# Mutating a minibinder against a Campylobacter N-acetyltransferase

The target was an N-acetyltransferase from an unclassified Campylobacter.

Target sequence: MGEKIHFNTDKASIVFESKRTYARLLTQSDFKALHEILSDERVMYNWGHGFSEAESKEWLLFQMQCFKLDGFCKFGVFNKTSQALMGCVGLNYEFIRLNNAFKERIVELGYIFSTQFWGQNYAFESTKACCEYAFNILNLKQIYALISADNTASIKLAKKLGMQEIGKNTLEKNELVFKLEHTKEK

Starting binder: MSLKQRKANLYRFILSSLLKQIDYYMQRINDNDDEDSDEYKEDVRKLEFLKVMFHYFSYDAWRLLSQ

The two are predicted to dock like this:
């Protein structure tokens, strides 16, 4: 007897974790803390502006929809000691165009962290755990990172994760494409 | 009414319509016990097409907001 496609609507448990952090689905009860992070222009530099309350609500709803549809999204990342929401790490479908006329749908690894957690290796620790989750639990064969060429911190992080730069995304000005393959680095 | 605002409203309308259709096919698939039937297979294909369209229009909508 075959299994039907089934979407889990239960409250999320821990999805992945690292030494100092854990990741879980965001809920409406996380909204205030999430909005404090997303409204910060320094945090949201690559988005061009800090989010309004309405934009943060739309973003949270969108992530919940992505999880329902795709089985992954951006997850909330929490400090194990303080239980504070530190940021988000996760996976979304995105589009790139390399050296051809057609858009390609890929799975992007992305992260957003409150400034008070910068420079402490939390982003690396949690994104590394997310990569392992993507490969070992979700059985993805490769994941990507889309990084503005002037974002030296994110480029450094992608390289530290073992990602390889594979070209420029012609759908966007000044955006580099990094790739990480599960079975071996290429 | 800026052009950017009109585009954003159009994307919200399209995405809402796609989500309703996605929910419809998800329900049909979950209610159909015969995974080998032509109906089941066609519903799965339609759902996958709708998901790709949702990803495409979501991508465009969020890129518009990030400018």
């Amino acid at each position: 007897m075959g299994e039907k496609i089934h979407f889990n609507t239960d409250k999320a448990s821990i999805v992945f974790e690292s030494k100092r952090t854990y990741a879980r689905l965001l809920t409406q009860s996380d909204f205030k803390a999430l909005h404090e992070i997303l409204s910060d222009e320094r945090v949201m530099y690559n988005w061009g502006h800090g989010f309004s309350e309405a934009e943060s609500k739309e973003w949270l709803l969108f992530q919940m929809q992505c999880f329902k549809l795709d089985g992954f999204c951006k997850f909330g990342v929490f400090n194990k000691t303080s239980q504070a929401l530190m940021g988000c790490v996760g996976l979304n479908y995105e589009f790139i165009r390399l050296n051809n006329a057609f858009k390609e749908r890929i799975v992007e690894l992305g992260y957003i962290f409150s400034t008070q957690f910068w420079g402490q290796n939390y982003a690396f620790e949690s994104t590394k755990a997310c990569c392992e989750y993507a490969f070992n639990i979700l059985n993805l064969k490769q994941i990507y990172a889309l990084i503005s060429a002037d974002n030296t911190a994110s480029i450094k992080l992608a390289k530290k994760l073992g990602m390889q730069e594979i070209g420029k995304n012609t759908l966007e000005k000044n955006e580099l494409v990094f790739k990480l393959e599960h079975t071996k680095e290429k | 009414m800026s052009l950017k605002q009109r585009k954003a409203n159009l994307y919200r309308f399209i995405l809402s319509s796609l989500l309703k259709q996605i929910d419809y096919y998800m329900q049909r698939i979950n209610d159909n016990d015969d995974e080998d039937s032509d109906e089941y297979k066609e519903d799965v294909r339609k759902l996958e097409f709708l998901k790709v369209m949702f990803h495409y229009f979501s991508y465009d909508a969020w890129r518009l907001l990030s400018q």

Every structure and binding outcome here was a model prediction, and experiments might show something different.

1. We begin with aspartate 31 to tryptophan, in the binder's first helix, where the aspartate only grazed the target's Lys4. With this mutation, predicted binding became neither tighter nor weaker, and the starting design remained the incumbent, the best so far. The tryptophan found no lasting contact, so its large ring probably had nothing to bury itself against.

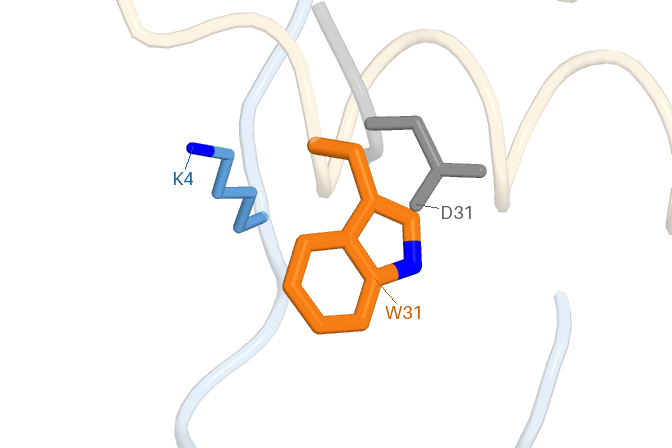
Aspartate 31 to tryptophan near the target's Lys4, with the old side chain in gray, the new one in orange and target residues in blue. These views use one predicted model apiece and draw its polar contacts as dashes; the text goes by what most predictions agree on, which may be fewer bonds.

2. Tyrosine 56 to glutamate changed a second-helix residue that lay against the target's Phe95 and Lys103 and hydrogen-bonded to the lysine. The mutation made the binder more potent in the prediction, and this variant became the incumbent. Glu56 still touched Phe95 and now formed a salt bridge with Lys103. A negative charge probably suited the lysine better than a neutral hydroxyl had.

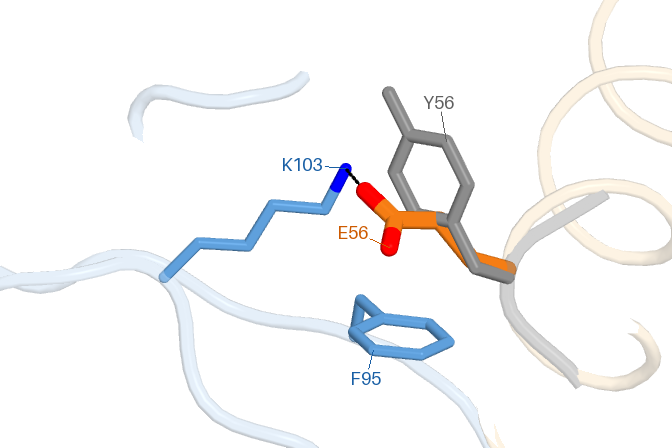
Tyrosine 56 to glutamate, with the target's Phe95 and Lys103.

3. Phenylalanine 54 to tyrosine, also in the second helix, altered a ring that rested on the target's Phe62 and Leu69. The variant's predicted affinity was similar to the incumbent's, and it was not adopted. Tyrosine kept both partners, suggesting that this hydrophobic patch tolerated a hydroxyl without rewarding it.

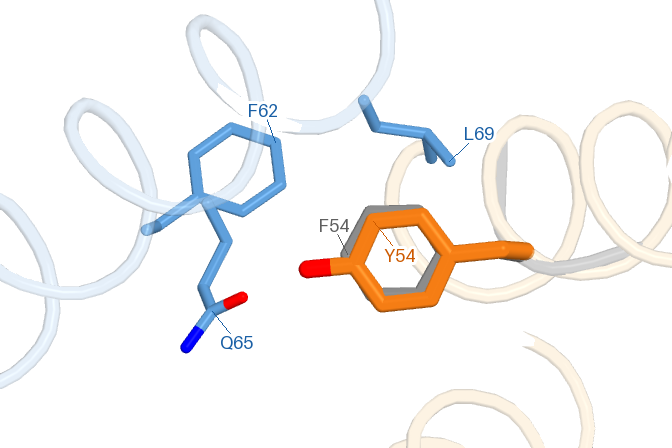
Phenylalanine 54 to tyrosine, with the target's Phe62, Gln65 and Leu69.

4. Serine 66 to alanine came near the binder's C-terminus, where the serine leaned on the target's Trp47. It was predicted to be neutral for binding, and the serine stayed. Alanine met the same tryptophan, so the hydroxyl apparently contributed little.

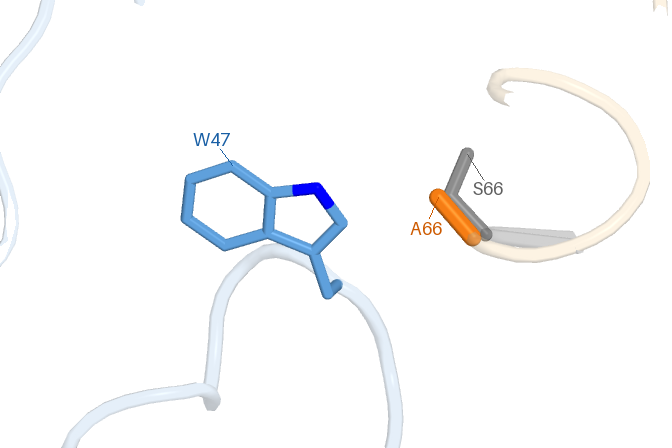
Serine 66 to alanine, with the target's Trp47.

5. Glutamate 35 to tyrosine fell in the loop between the binder's helices, where the glutamate had no stable partner on the target. The mutation seemed inconsequential for modelled binding and was set aside. Tyrosine did reach the target's Gly2, Glu3 and Lys4, but touching a possibly mobile chain end may have been worth little.

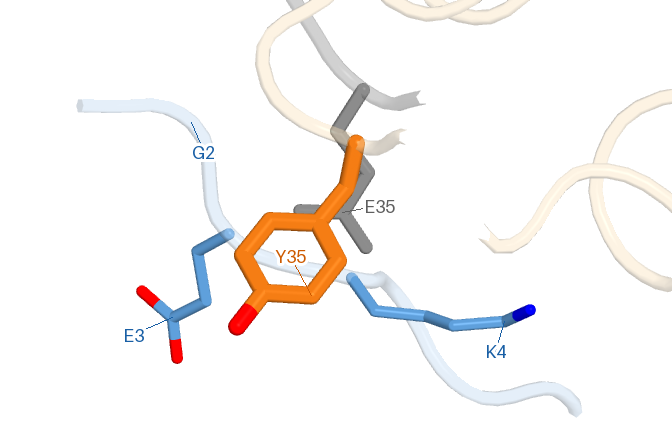
Glutamate 35 to tyrosine, with the target's Gly2, Glu3 and Lys4.

6. Phenylalanine 54 to methionine put a flexible chain where the ring met the target's Phe62 and Leu69. Once it was introduced, predicted binding weakened, and the incumbent stood. Methionine kept both partners, and the first helix gained contacts with the target's Glu55, Leu61 and Phe62. However, the binder's Asp23 lost its salt bridge to the target's Lys68, and its His55 no longer packed against the target's Asp70 and Phe95. The rigid ring may have helped seat the whole binder.

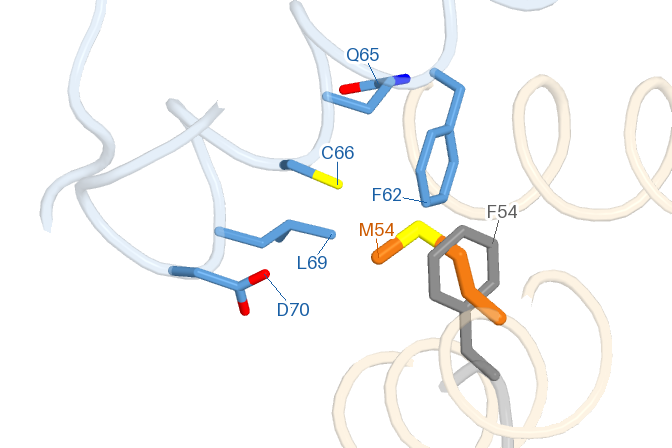
Phenylalanine 54 to methionine, with the target's Phe62, Gln65, Cys66, Leu69 and Asp70.

7. Tryptophan 62 to glutamate replaced a second-helix residue nestled among the target's Trp47, Phe51, Glu58, Trp59 and Phe62. This left the binder far less potent in the prediction, and the variant was rejected. It could not be placed reliably on the target. The likely cost was twofold: a broad ring left an aromatic pocket, and a negative charge arrived near the target's Glu58.

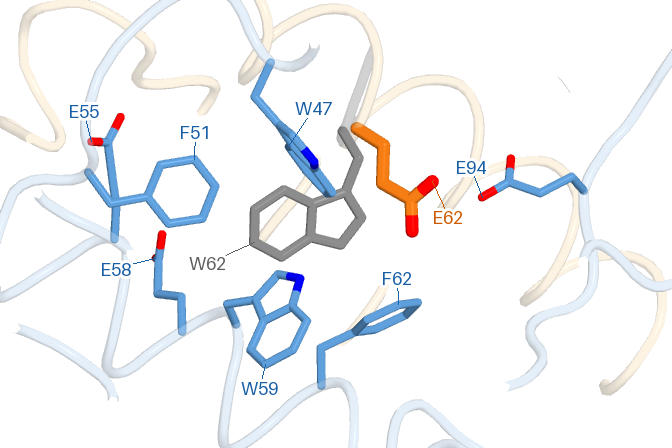
Tryptophan 62 to glutamate, laid onto the incumbent's pose, with the target's Trp47, Phe51, Glu55, Glu58, Trp59, Phe62 and Glu94.

8. Leucine 19 to methionine changed a first-helix residue lying against the target's Gln65 and Leu69. Predicted affinity was lower than the incumbent's, so leucine stayed. Methionine retained both contacts, and the binder's Phe54 also reached Gln65. The contacts did not explain the decline, though a more flexible chain may have cost more to hold in place.

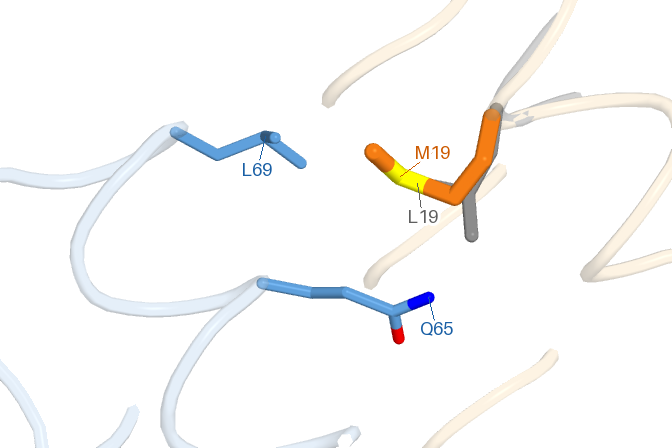
Leucine 19 to methionine, with the target's Gln65 and Leu69.

9. Asparagine 30 to aspartate added a charge late in the first helix, at a position with no persistent target contact in the incumbent. It was predicted to be neutral for binding and was not kept. Aspartate also went unpaired, forming no steady salt bridge with the target's nearby Lys4.

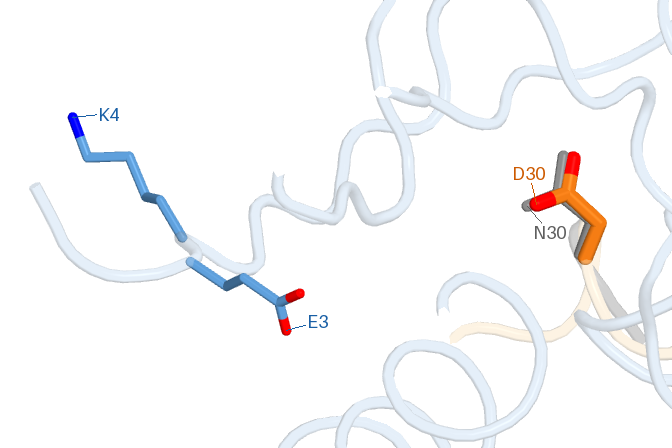
Asparagine 30 to aspartate, with the target's Glu3 and Lys4.

10. Asparagine 32 to glutamine lengthened a binder loop residue that had no regular contact with the target. It appeared to make little difference to computed binding, and the incumbent held. Glutamine stayed clear of the target too. Elsewhere, the binder's Tyr59 gained a hydrogen bond to the target's Glu172, without evident benefit.

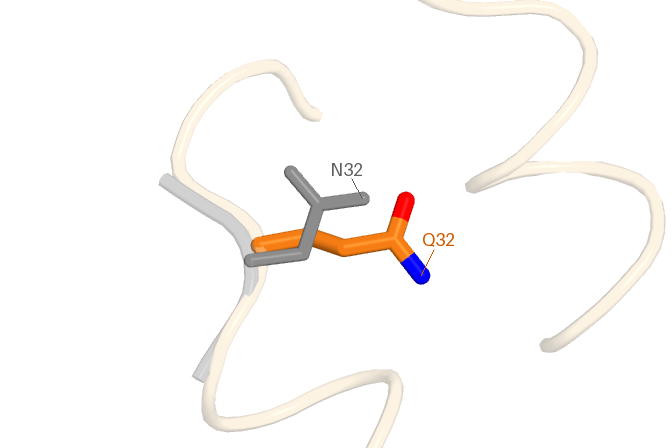
Asparagine 32 to glutamine, with no target residue close enough to be drawn.

11. Asparagine 30 to glutamate offered a longer acid at that unengaged first-helix position. With it in place, modelled binding was neither tighter nor weaker, and asparagine stayed. The extra reach brought no stable contact, so this position probably lay outside the working interface.

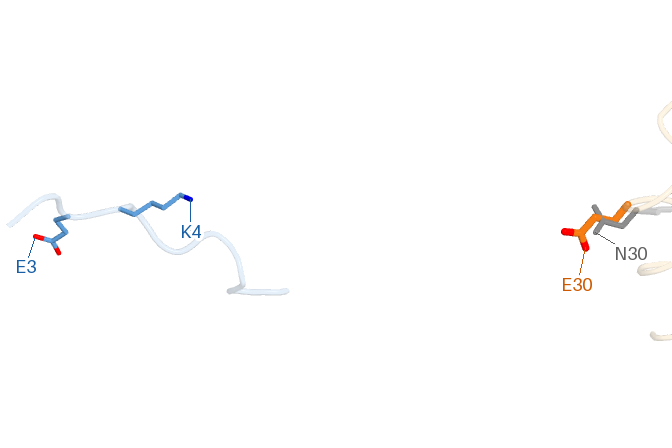
Asparagine 30 to glutamate, with the target's Glu3 and Lys4.

12. Phenylalanine 54 to isoleucine put a branched side chain in place of the ring on the target's Phe62 and Leu69. The mutation rendered the binder far less potent in the prediction and was discarded. No trustworthy bound arrangement emerged. Isoleucine is hydrophobic, but it presumably lacked the reach and flat face that phenylalanine and tyrosine shared.

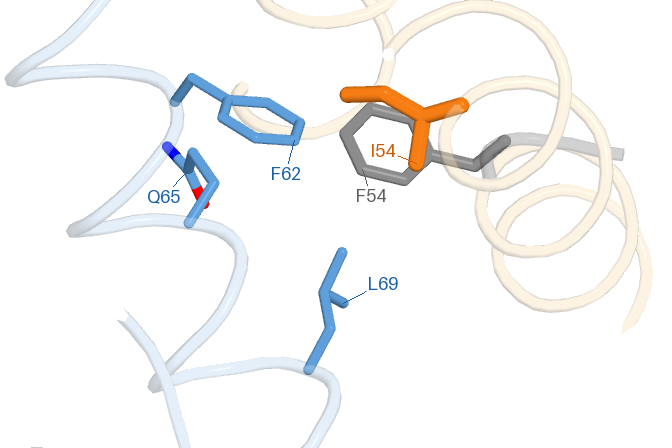
Phenylalanine 54 to isoleucine, with the target's Phe62, Gln65 and Leu69.

13. Glutamate 35 to arginine reversed the charge of a binder loop residue with no fixed target partner. Predicted affinity was similar, leaving the incumbent unchanged. Arginine found no partner either, and the position seemed indifferent to whether it was acidic, basic or aromatic.

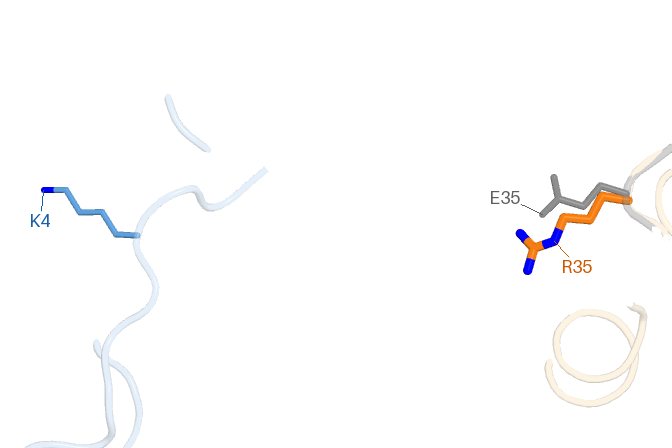
Glutamate 35 to arginine, with the target's Lys4.

14. Serine 58 to threonine added a methyl group where the second helix met the target's Phe62. This was predicted to be detrimental to binding, so serine was retained. Threonine still touched Phe62, and the contacts alone gave no explanation. Its branch may have crowded a close fit or sat less comfortably in the helix.

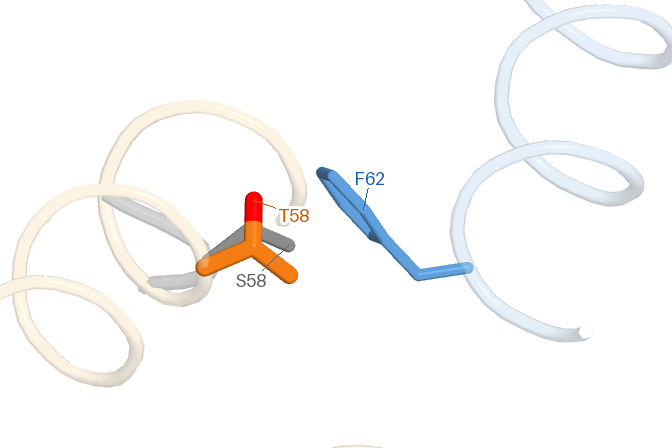
Serine 58 to threonine, with the target's Phe62.

15. Tyrosine 59 to serine removed a second-helix ring that lay against the target's Glu94 and Phe95. The mutation appeared favorable to predicted binding, and the variant, which also carried Glu56, became the incumbent. Serine gave up the packing and hydrogen-bonded to Glu94, while the binder's Arg63 stopped packing against the target's Glu172. A small hydrogen-bond donor probably suited this acidic edge better than a bulky ring.

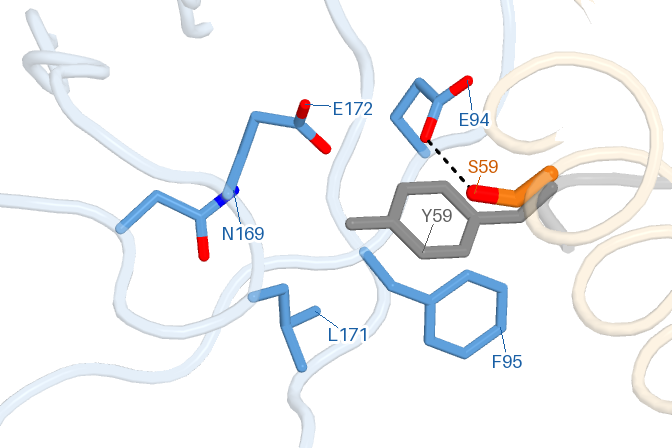
Tyrosine 59 to serine, with the target's Glu94, Phe95, Asn169, Leu171 and Glu172.

16. Phenylalanine 54 to leucine tried another aliphatic residue in place of the ring touching the target's Phe62 and Leu69. Once it was introduced, predicted binding became far weaker, and phenylalanine stayed. Leucine reached Phe62 but missed Leu69. The binder also lost the salt bridge from its Asp23 to Lys68, the hydrogen bond from its Lys51 to the Leu69 backbone, and the packing of its His55 against Arg105. New first-helix contacts with the target's Phe7 and Lys68 did not compensate. Again, an aromatic ring seemed needed to seat the binder.

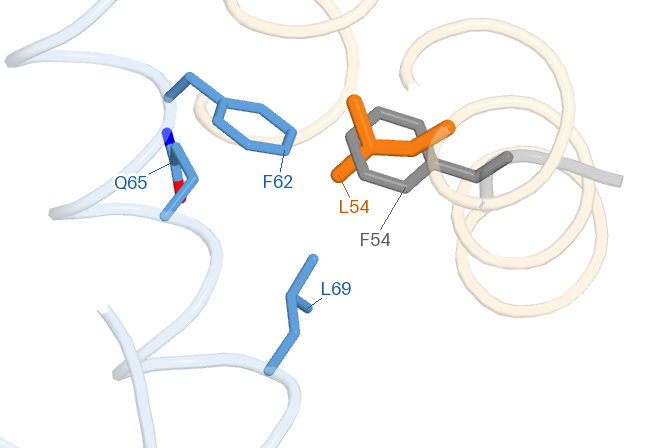
Phenylalanine 54 to leucine, with the target's Phe62, Gln65 and Leu69.

17. Serine 66 to alanine was tried again, now alongside Ser59, with the old residue still resting on the target's Trp47. The binder was predicted to be about equally potent, and the mutation was not adopted. Alanine preserved that contact, while the binder's Met26 and Lys51 gained packing against the target's Lys68 and Leu69, respectively. Either small residue apparently sufficed here.

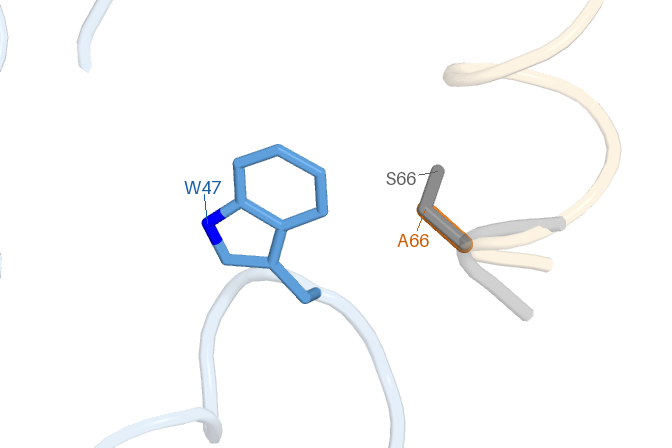
Serine 66 to alanine, with the target's Trp47.

18. Serine 58 to alanine removed the hydroxyl from the binder residue facing the target's Phe62. Predicted affinity was similar, and the incumbent stood. Alanine kept the contact. Taken with threonine, this suggested that a small, unbranched side chain mattered more than the hydroxyl.

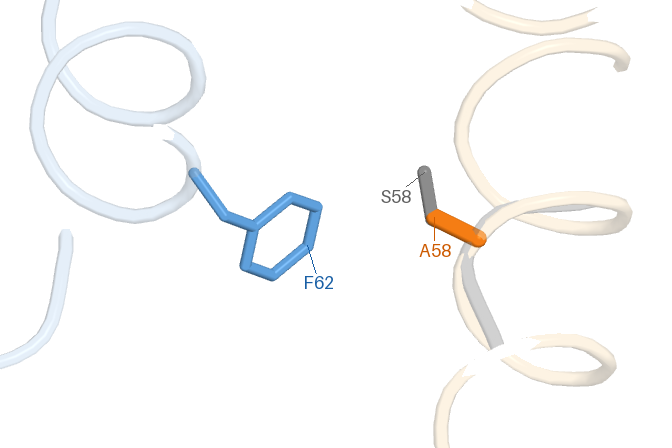
Serine 58 to alanine, with the target's Phe62.

The best design overall came from trial 15 and carried tyrosine 56 to glutamate and tyrosine 59 to serine. Its predicted binding was far better than the starting design's, and its interface was modelled with confidence.

Final binder: MSLKQRKANLYRFILSSLLKQIDYYMQRINDNDDEDSDEYKEDVRKLEFLKVMFHEFSSDAWRLLSQ

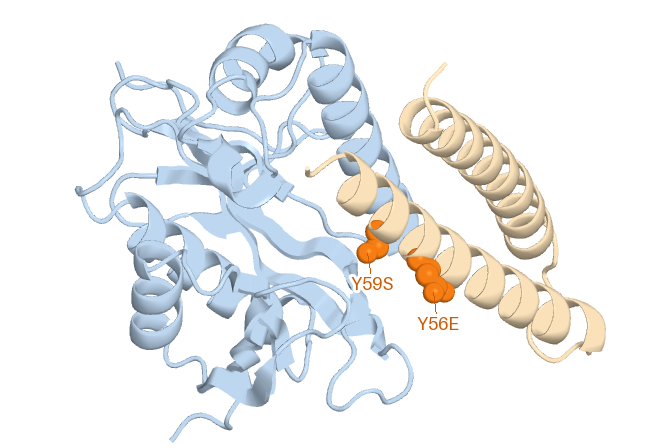
The final complex, with the target in pale blue, the binder in pale orange and the side chains that differ from the start as orange spheres.

So what did this target want? The predictions favored two aromatic anchors on the binder: tryptophan at 62, in the pocket lined by the target's Trp47, Phe51, Trp59 and Phe62, and phenylalanine or tyrosine at 54, across the target's Phe62 and Leu69. Between them, position 58 did best as serine or alanine, and on the first helix leucine was preferred to methionine at 19. Beside the target's Phe95, the predictions favored polar residues matched to their neighbors, with glutamate at 56 for the target's Lys103 and serine at 59 for its Glu94.

Other binder residues supported the final interface but were never varied. Arg12 paired with the target's Glu58, Asp23 with Lys68, Glu48 with Arg105, and Arg63 with Glu94, Glu172 and Glu175. The binder's His55 hydrogen-bonded to the target's Asp70 and Arg105, while its Ile22 and Lys51 engaged Leu69.

The predictions argued against an aliphatic residue at binder position 54, an acid at 62 and a branched side chain such as threonine at 58. They offered no reward for the mutations tried at 30, 31, 32, 35 or 66.